How does an antibody grip a surface where greasy and charged side chains sit side by side? Our target, an S23 ribosomal protein from Bacteroidota, poses that problem across a patch of helices and loops, where leucines and tyrosines lie among lysines and glutamate. Burying nonpolar surface generally pays, but any polar group taken out of water needs a new partner.

Here is the target sequence: MRDFKKYDIWQLRHSFTLEIYKITSLFPKEELYGLTSQIRRACSSIPTNISEGCGRNSDKEFNQFLNIALGSANETEYLLILAKDLQYLNNEIAEKQIEKINSIKSKIYKLKQVLV

We start from this antibody Fv, a pair of heavy-chain and light-chain variable domains: VH: QVQLQQSGPRLVRPSQTLSLTCAISGDSVSSSQVLWSWIRQSPSRGLEWLGRTFYALFWFNDYAVSVKSRITVNPDTSRNQFTLQLNSVTPEDTALYYCARSGGGGGSGSPHAFAYWGQGTLVTVSS VL: QSALTQPASVSGSPGQSITISCTGTSSDIGLYSYVNWYQQHPDKAPKVLLYEVSKRPSGVSSRFSGSKSGNTASLTISGLQAEDQADYHCSSLTSSLLLVFGGGTKLTVL

A model of the two together, with the target as the first chain:
Amino acid sequence: MRDFKKYDIWQLRHSFTLEIYKITSLFPKEELYGLTSQIRRACSSIPTNISEGCGRNSDKEFNQFLNIALGSANETEYLLILAKDLQYLNNEIAEKQIEKINSIKSKIYKLKQVLV
Amino acid sequence: QVQLQQSGPRLVRPSQTLSLTCAISGDSVSSSQVLWSWIRQSPSRGLEWLGRTFYALFWFNDYAVSVKSRITVNPDTSRNQFTLQLNSVTPEDTALYYCARSGGGGGSGSPHAFAYWGQGTLVTVSS
Amino acid sequence: QSALTQPASVSGSPGQSITISCTGTSSDIGLYSYVNWYQQHPDKAPKVLLYEVSKRPSGVSSRFSGSKSGNTASLTISGLQAEDQADYHCSSLTSSLLLVFGGGTKLTVL
């Protein structure tokens, strides 16, 4: 049985999640149930799926949840690009967050490589 | 109806800490989509935004560059208030201090526009 | 020193239209549409007059309008009235997602 708190990608969730909630709190109120909600949901799904996968008995099942986490990371990246294009974020802030999501994706790929 | 009531000392000696409190009624300091700021006003500088605290799953703070090394803004959920602490004050910190709310319902709803203000506290920094 | 530049004073006669400018940079007014205007009467806290360049909160007269071009935002008051005599402040969101104010403009109604 895996302890999800030992994985680097789960521990990164706190810092990245904090930053996403902070910047999306500054988006227009009209986006509260739109882009704000979508980014927050996609961002939080990454550690949620890692935690769920850690509760499974097989490496195959764990790998399936890592695939879902990776999909959530890709969705988060797209939504950050969209927020930049809508001018809710400037280029510097958006690129900083995108670098963090790409680091998370890289860690997911490395973890998947260790599984069968 | 949201109301902000300020309190705190009106005279502070140089090098000491300026501390002000903003008590909130008609809303919660932990309300989502609401941001709580301190703003000061002086004849020489006009209005100057100092910093904020707000809750969105976590507590966040942002501070103006000019005061970032000296300022703390803290929520107090048990008393439904938030505070300003400004360390190492000089006479240039003499100003009329306001607390203010942005975002939320009532007024604009914009996170960047202040629809609710406290009554103001004139703080003098002198020996 | 204020980050946004406003004229120190403007004046007008009842019934006229006047405009107050607020000039920033490409890193604030020129970057975002988060420009706000506040009216402040003597011994009173500021009152939000416009937000997001041109939106009026409930209860604000349609005599107040706002616009933005490049790095300059403008507040226009039509049908000037004696009660409009006040200080007017602009504010903007910066590229660092912080807030800055203009230096303020004293409007005198002659």
């Amino acid at each position: 049985m895996r302890d999800f708190k030992k994985y680097d990608i789960w521990q990164l969730r706190h810092s990245f999640t904090l930053e996403i909630y902070k910047i999306t709190s500054l988006f227009p109120k009209e986006e509260l149930y739109g882009l704000t909600s979508q980014i927050r949901r996609a961002c939080s799904s990454i550690p949620t799926n890692i935690s769920e996968g850690c509760g499974r008995n097989s490496d195959k099942e764990f790998n399936q949840f890592l695939n879902i986490a990776l999909g959530s990371a890709n969705e988060t990246e797209y939504l950050l690009i969209l927020a930049k294009d809508l001018q809710y974020l400037n280029n510097e802030i958006a690129e900083k967050q995108i670098e963090k999501i790409n680091s998370i994706k890289s860690k997911i790929y490395k973890l998947k490589q260790v599984l069968v | 109806q949201v109301q902000l009531q300020q309190s705190g000392p009106r005279l502070v000696r140089p090098s000491q800490t300026l501390s002000l409190t903003c008590a909130i009624s008609g809303d919660s300091v932990s309300s989502s989509q609401v941001l709580w700021s301190w703003i000061r006003q002086s004849p020489s500088r006009g209005l100057e935004w100092l910093g904020r605290t707000f809750y969105a799953l976590f507590w966040f703070n942002d501070y103006a560059v000019s005061v970032k090394s000296r300022i703390t803004v803290n929520p107090d959920t048990s008393r439904n208030q938030f505070t300003l602490q400004l360390n190492s004050v000089t006479p240039e910190d003499t100003a009329l201090y306001y607390c203010a709310r942005s975002g939320g319902g009532g007024g604009s709803g914009s996170p960047h526009a202040f629809a609710y203000w406290g009554q103001g506290t004139l703080v003098t920094v002198s020996s | 020193q204020s980050a946004l530049t406003q004229p120190a004073s403007v004046s007008g006669s009842p019934g006229q239209s006047i405009t107050i400018s607020c000039t920033g940079t490409s890193s604030d007014i020129g970057l975002y549409s988060y420009v706000n205007w506040y009216q402040q009467h003597p011994d009173k806290a500021p009152k939000v007059l416009l937000y997001e360049v041109s939106k009026r909160p409930s209860g604000v007269s349609s005599r107040f309008s706002g616009s933005k071009s490049g790095n300059t935002a403008s507040l226009t008051i039509s049908g000037l009235q004696a009660e409009d005599q006040a200080d007017y402040h602009c504010s903007s969101l910066t590229s660092s997602l912080l807030l800055v104010f203009g230096g303020g403009t004293k409007l005198t109604v002659l």

Residues are numbered sequentially along each chain, not by an antibody convention. All the structures and outcomes we discuss are computed predictions, and none comes from an experiment. Each candidate makes one substitution in the best design so far, the incumbent, and is judged against it.

We begin in CDR-H2 with heavy-chain Phe54→Asp, replacing a ring that rests against target Lys22 and Ser25. Predicted affinity is lower. The candidate has no reliable pose, so we can only infer that a possible attraction to the lysine does not repay the loss of the ring.

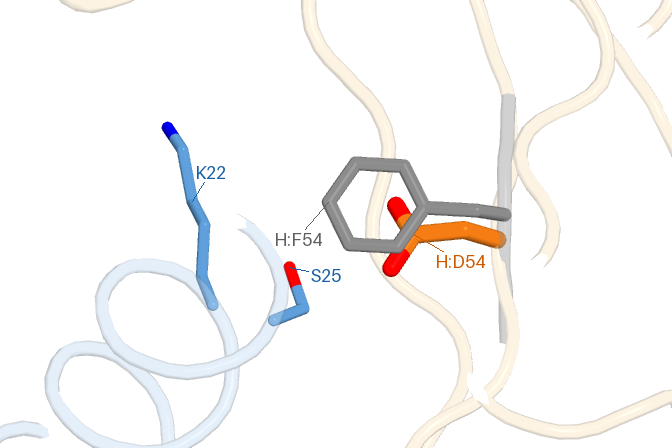
Heavy-chain Phe54→Asp beside target Lys22 and Ser25, with the old side chain gray, the new one orange and target residues blue. Only one of the repeated predictions is pictured each time, with dashes for its possible hydrogen bonds; the text goes by what most predictions agree on, which may be fewer bonds.

In the same loop, heavy-chain Phe60→Gln changes a residue that lies across target Leu18, Tyr21 and Lys22. This candidate is predicted to bind worse. Its placement is uncertain, but a flexible amide is probably a poor stand-in for a broad nonpolar face.

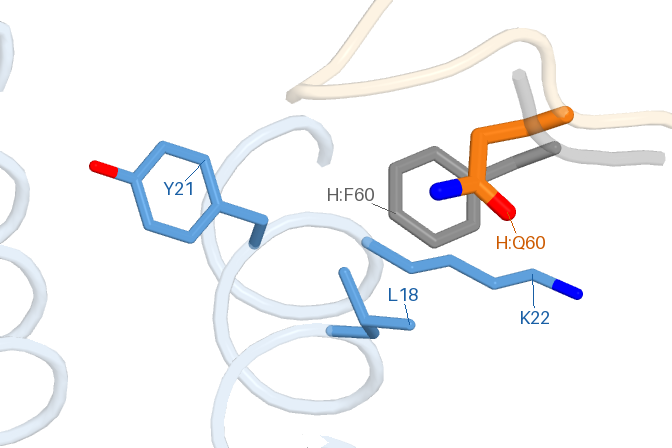
Heavy-chain Phe60→Gln with target Leu18, Tyr21 and Lys22.

Over in CDR-H3, heavy-chain Pro111→His replaces a proline that leans on target Leu26. The result is a predicted loss, with no dependable picture of the new contacts. Histidine is larger and frees a backbone that proline restrains, and either difference could unsettle the loop.

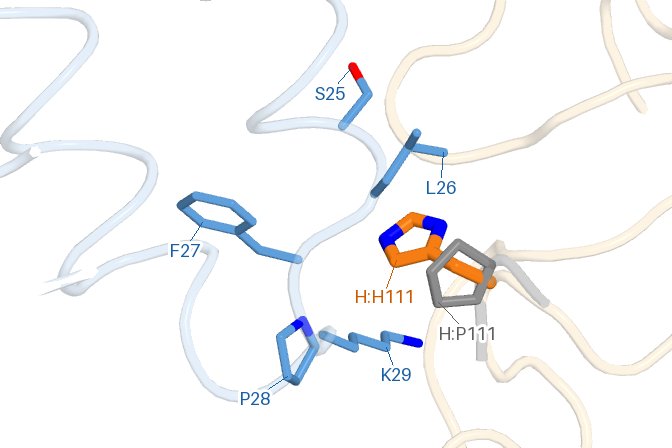
Heavy-chain Pro111→His, overlaid on the incumbent's pose, near target residues Ser25 through Lys29.

Heavy-chain Phe58→Val shrinks a CDR-H2 side chain that touches target His14 and Leu18. Predicted affinity is higher, and this candidate becomes the incumbent. Valine keeps the contact with target Leu18 and lets go of His14. Elsewhere, light-chain Tyr34 leaves target Pro28, and light-chain Lys55 loses its salt bridge to target Glu30. Those losses do not explain a gain, though a compact side chain may sit more easily against the helix.

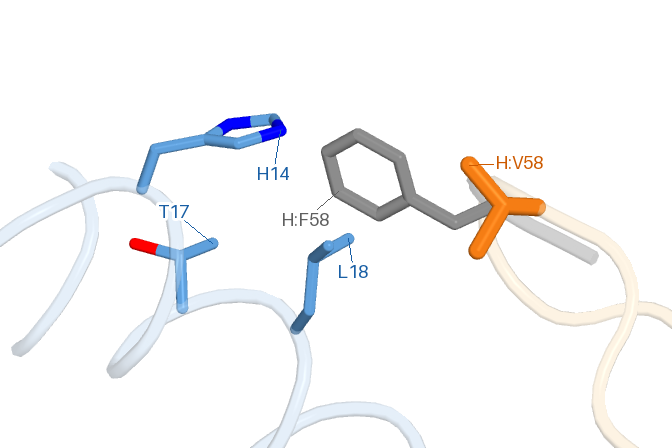
Heavy-chain Phe58→Val with target His14, Thr17 and Leu18.

With that valine carried forward, consider heavy-chain His112→Trp in CDR-H3. The histidine touches target Leu26 and hydrogen-bonds to its backbone. Here we see a large predicted loss, and no trustworthy pose emerges. The double ring of tryptophan is plausibly too big for the space.

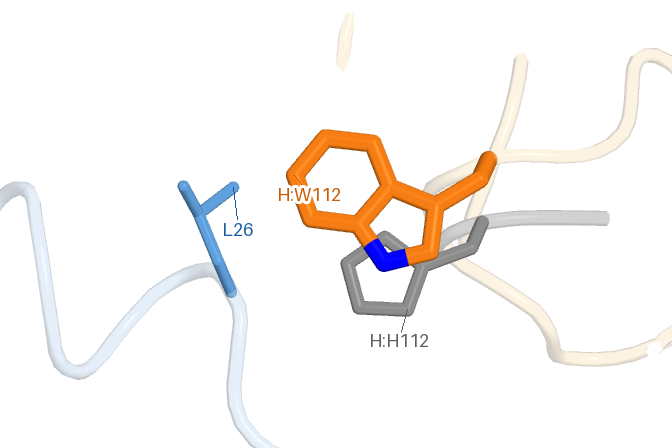
Heavy-chain His112→Trp next to target Leu26.

Light-chain Ser95→Asp, in CDR-L3, alters a residue whose backbone hydrogen-bonds to target Asn90. Predicted affinity is essentially unchanged, so the incumbent keeps its serine. Aspartate makes the same bond, presumably because a main-chain contact asks little of the side chain.

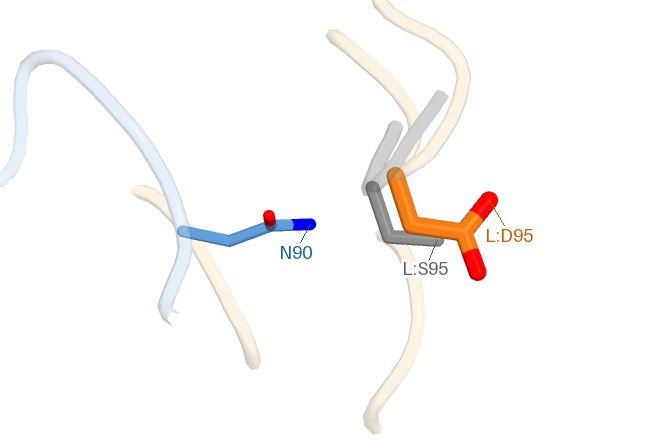
Light-chain Ser95→Asp next to target Asn90.

Heavy-chain Phe60→Lys puts a positive charge in place of the ring, which in this incumbent contacts target Leu18 and Lys22. The candidate ranks far worse and cannot be placed with confidence. It likely gives up nonpolar packing while bringing a like charge toward the target's lysine.

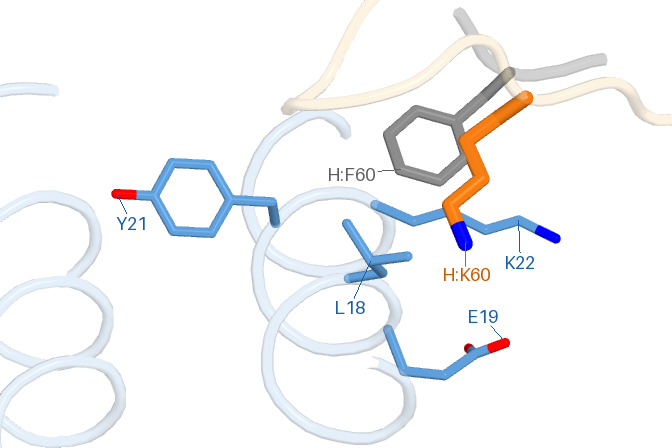
Heavy-chain Phe60→Lys among target Leu18, Glu19, Tyr21 and Lys22.

Heavy-chain Phe54→Tyr adds a hydroxyl to the ring that meets target Lys22 and Ser25. The two designs rank about level, and phenylalanine stays. Tyrosine preserves both contacts, while light-chain Tyr32 picks up a hydrogen bond to the backbone of target Asn90. Taken with the aspartate candidate, this suggests that the ring does the work and the hydroxyl is merely tolerated.

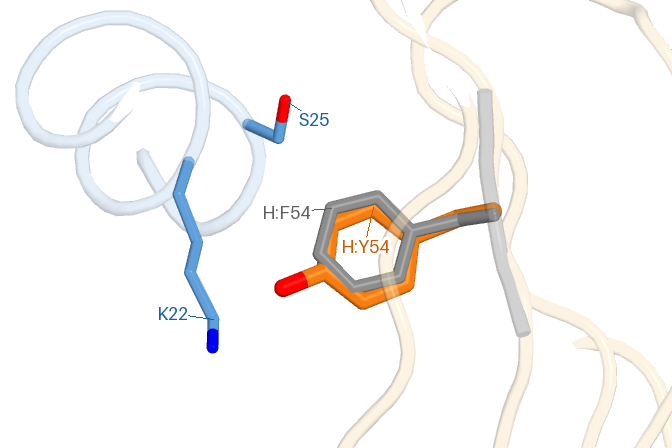
Heavy-chain Phe54→Tyr with target Lys22 and Ser25.

Now take heavy-chain Arg52→Tyr, at a CDR-H2 position that only grazes target Leu26. It is predicted to bind worse. Tyrosine touches that leucine just as lightly, and two contacts return: light-chain Tyr34 on target Pro28, and the salt bridge from light-chain Lys55 to target Glu30. The contacts do not account for the loss, so perhaps arginine matters within the antibody itself.

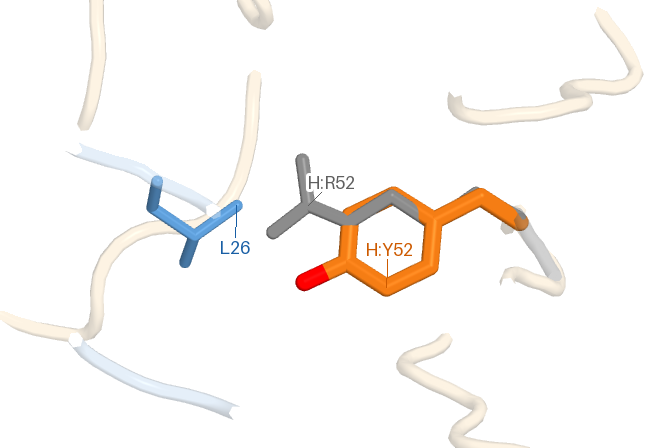
Heavy-chain Arg52→Tyr near target Leu26.

In CDR-L1, light-chain Tyr32→Gln replaces a ring that brushes target Gln87, Leu89 and Asn90. Predicted affinity is lower. Glutamine retains only a faint contact with target Asn90. Light-chain Ser33 gains a hydrogen bond to the backbone of target Gln87, but light-chain Leu31 and Ser95 both lose their hold on target Asn90. The ring may therefore help position its neighbours.

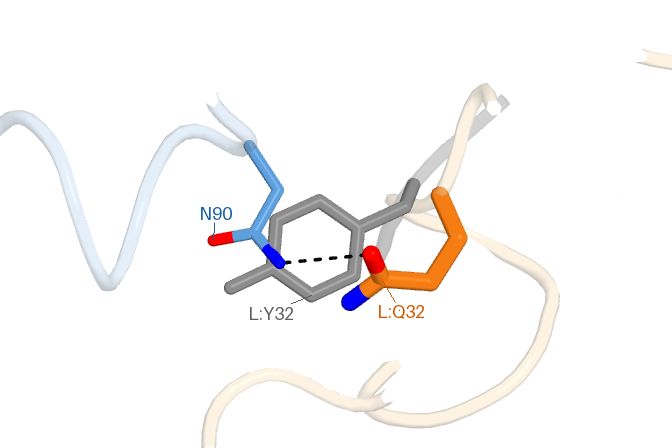
Light-chain Tyr32→Gln near target Asn90, with the incumbent overlaid on the candidate's pose.

Heavy-chain Arg52→Ile swaps the arginine at the edge of target Leu26 for a branched hydrocarbon. The predicted loss is large, and the binding arrangement is unresolved. Since neither tyrosine nor isoleucine serves, arginine's reach or charge may support the surrounding loops.

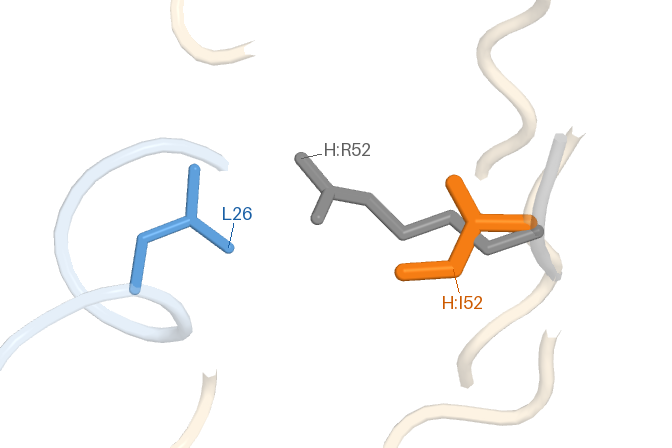
Heavy-chain Arg52→Ile, overlaid on the incumbent's pose, near target Leu26.

Heavy-chain His112→Gly removes the side chain that rests on target Leu26 and bonds to its backbone. This candidate ranks worse. Glycine makes no lasting contact with the target and may also loosen the loop. With tryptophan in mind, it seems that emptying this space costs less than overfilling it.

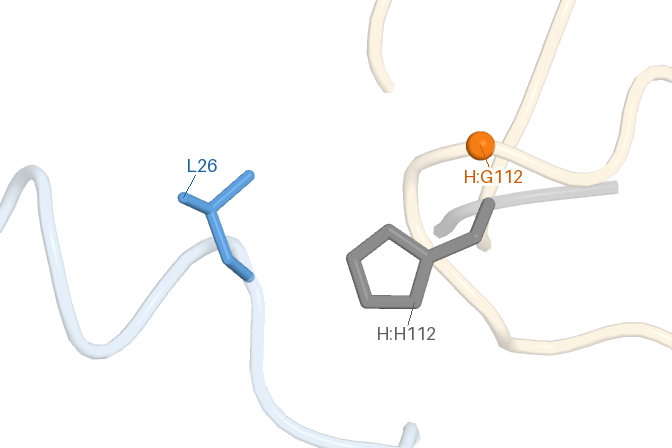
Heavy-chain His112→Gly beside target Leu26.

Heavy-chain Phe60→Glu brings a negative charge to where the ring meets target Leu18 and Lys22. Predicted affinity is far lower, with no convincing pose to inspect. Both charges thus fare worse than neutral glutamine did in the starting design. A reasonable reading is that this spot needs nonpolar cover, even with a target lysine at hand.

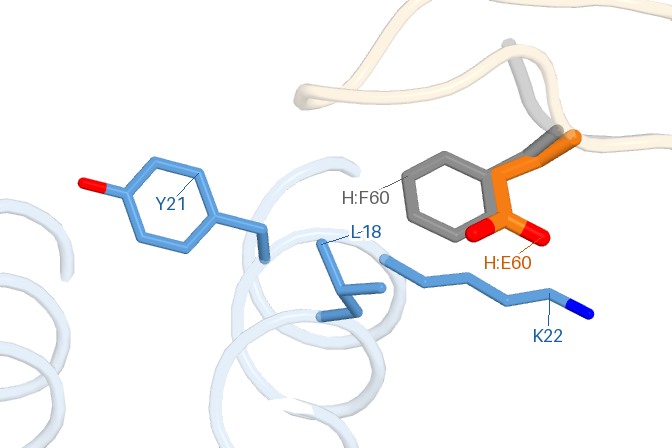
Heavy-chain Phe60→Glu with target Leu18, Tyr21 and Lys22.

In CDR-H1, heavy-chain Leu35→Thr changes a residue in glancing contact with target Ser25 and Leu26. This is a predicted gain, and the candidate takes over as incumbent. Threonine itself only skims target Leu26, but nearby heavy-chain Gln33 now lies against target Ser25 and hydrogen-bonds to the backbone of target Thr24 and Phe27. Meanwhile, target Leu26 loses its packing with heavy-chain Pro111 and its hydrogen bond with heavy-chain His112. The smaller side chain probably lets CDR-H1 settle into a closer fit that outweighs those losses.

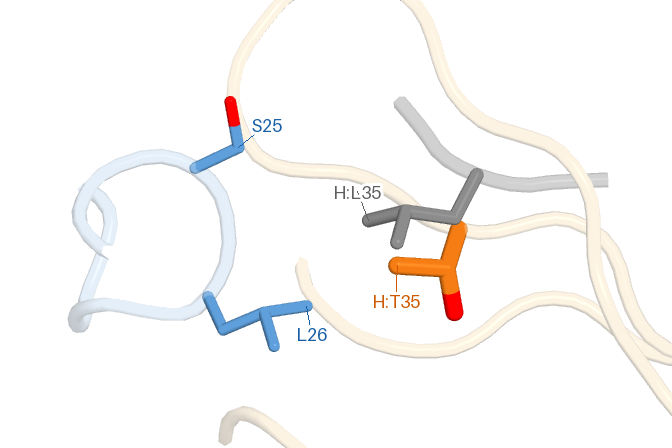
Heavy-chain Leu35→Thr with target Ser25 and Leu26.

On that background comes light-chain Tyr32→His. The tyrosine now sits against target Leu89 and Asn90, hydrogen-bonding to both the backbone and the side chain of the asparagine. The candidate is predicted to bind far worse, and its pose is in doubt. Histidine, like glutamine before it, probably cannot match tyrosine's combination of a broad ring and a far-reaching hydroxyl.

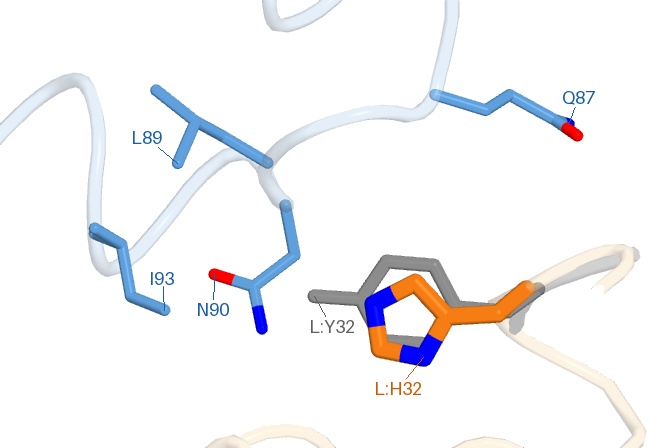
Light-chain Tyr32→His, overlaid on the incumbent's pose, with target Gln87, Leu89, Asn90 and Ile93.

Heavy-chain Gln33→Arg replaces the amide that bonds to the backbone of target Thr24 and Phe27, in a side chain that also touches target Ser25, Lys29 and Leu32. We get a large predicted loss and no well-defined complex. Arginine is longer and its side chain cannot accept hydrogen bonds as the amide can, so it likely breaks the pattern, and target Lys29 may repel it too.

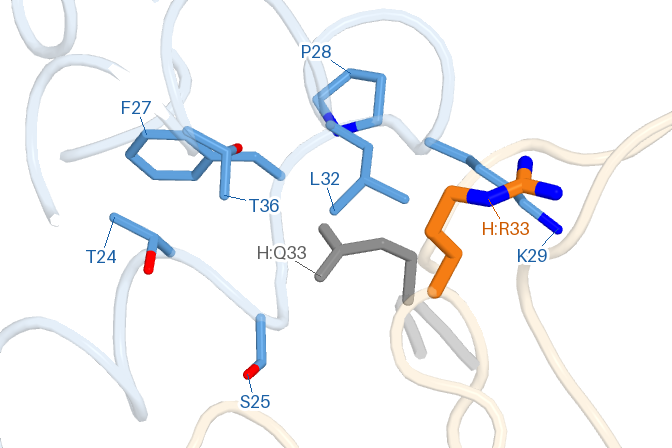
Heavy-chain Gln33→Arg, overlaid on the incumbent's pose, with target residues including Thr24, Ser25, Phe27, Lys29 and Leu32.

Heavy-chain Gly105→His adds a side chain where CDR-H3 passes lightly over target Lys29 and Glu30. It ranks far worse. Histidine scarcely reaches target Lys29. Heavy-chain Pro111 and His112 recover their earlier contacts with target Leu26, but heavy-chain Gln33 loses its bonds to the target backbone and its packing against target Lys29. Glycine's small size or flexibility may be what permits the close fit of CDR-H1.

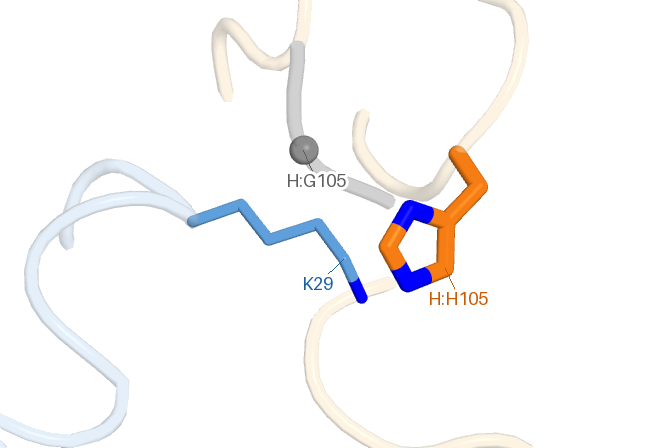
Heavy-chain Gly105→His near target Lys29, with the incumbent overlaid on the candidate's pose.

The best design of the series carries heavy-chain Phe58→Val and Leu35→Thr, and its sequence is: VH: QVQLQQSGPRLVRPSQTLSLTCAISGDSVSSSQVTWSWIRQSPSRGLEWLGRTFYALVWFNDYAVSVKSRITVNPDTSRNQFTLQLNSVTPEDTALYYCARSGGGGGSGSPHAFAYWGQGTLVTVSS VL: QSALTQPASVSGSPGQSITISCTGTSSDIGLYSYVNWYQQHPDKAPKVLLYEVSKRPSGVSSRFSGSKSGNTASLTISGLQAEDQADYHCSSLTSSLLLVFGGGTKLTVL

It ranks far better than the starting design, although its modelled interface is only moderately confident.

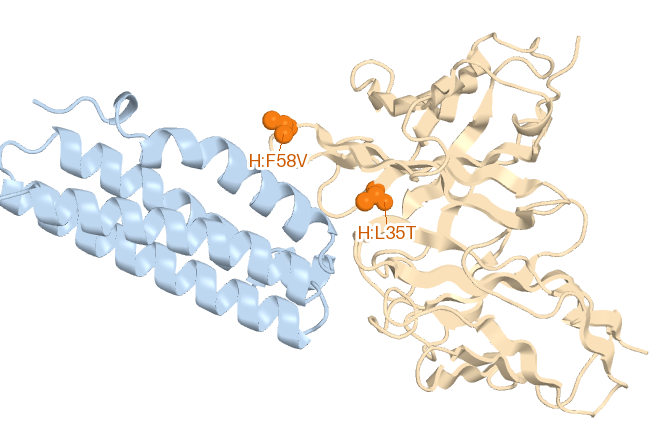
The whole final complex, with the target pale blue, the antibody pale orange, and heavy-chain Thr35 and Val58 as orange spheres.

So what does this target want from a binder? Along the helix bearing target Leu18, Tyr21, Lys22, Ser25 and Leu26, the predictions favor nonpolar cover from CDR-H2. That means phenylalanine at heavy-chain position 60, phenylalanine or tyrosine at 54, and compact valine over phenylalanine at 58. Heavy-chain Leu57 and light-chain Leu97 extend the packing, and heavy-chain Asp62 forms a salt bridge with target Lys22, though no candidate varies these residues.

Around that patch, the predictions favor well-placed neutral hydrogen-bonding groups. Heavy-chain Gln33 engages the backbone of target Thr24 and Phe27, apparently helped by threonine at heavy-chain position 35 and glycine at 105. Light-chain Tyr32 holds target Leu89 and Asn90, while light-chain position 95 works through its backbone and accepts serine or aspartate.

They disfavor polar or charged replacements for the packing rings, extra bulk at heavy-chain positions 33, 105, 111 and 112, and removing the side chain of heavy-chain His112. They also favor keeping heavy-chain Arg52, whose substitutions are predicted to be costly even when it hardly touches the target.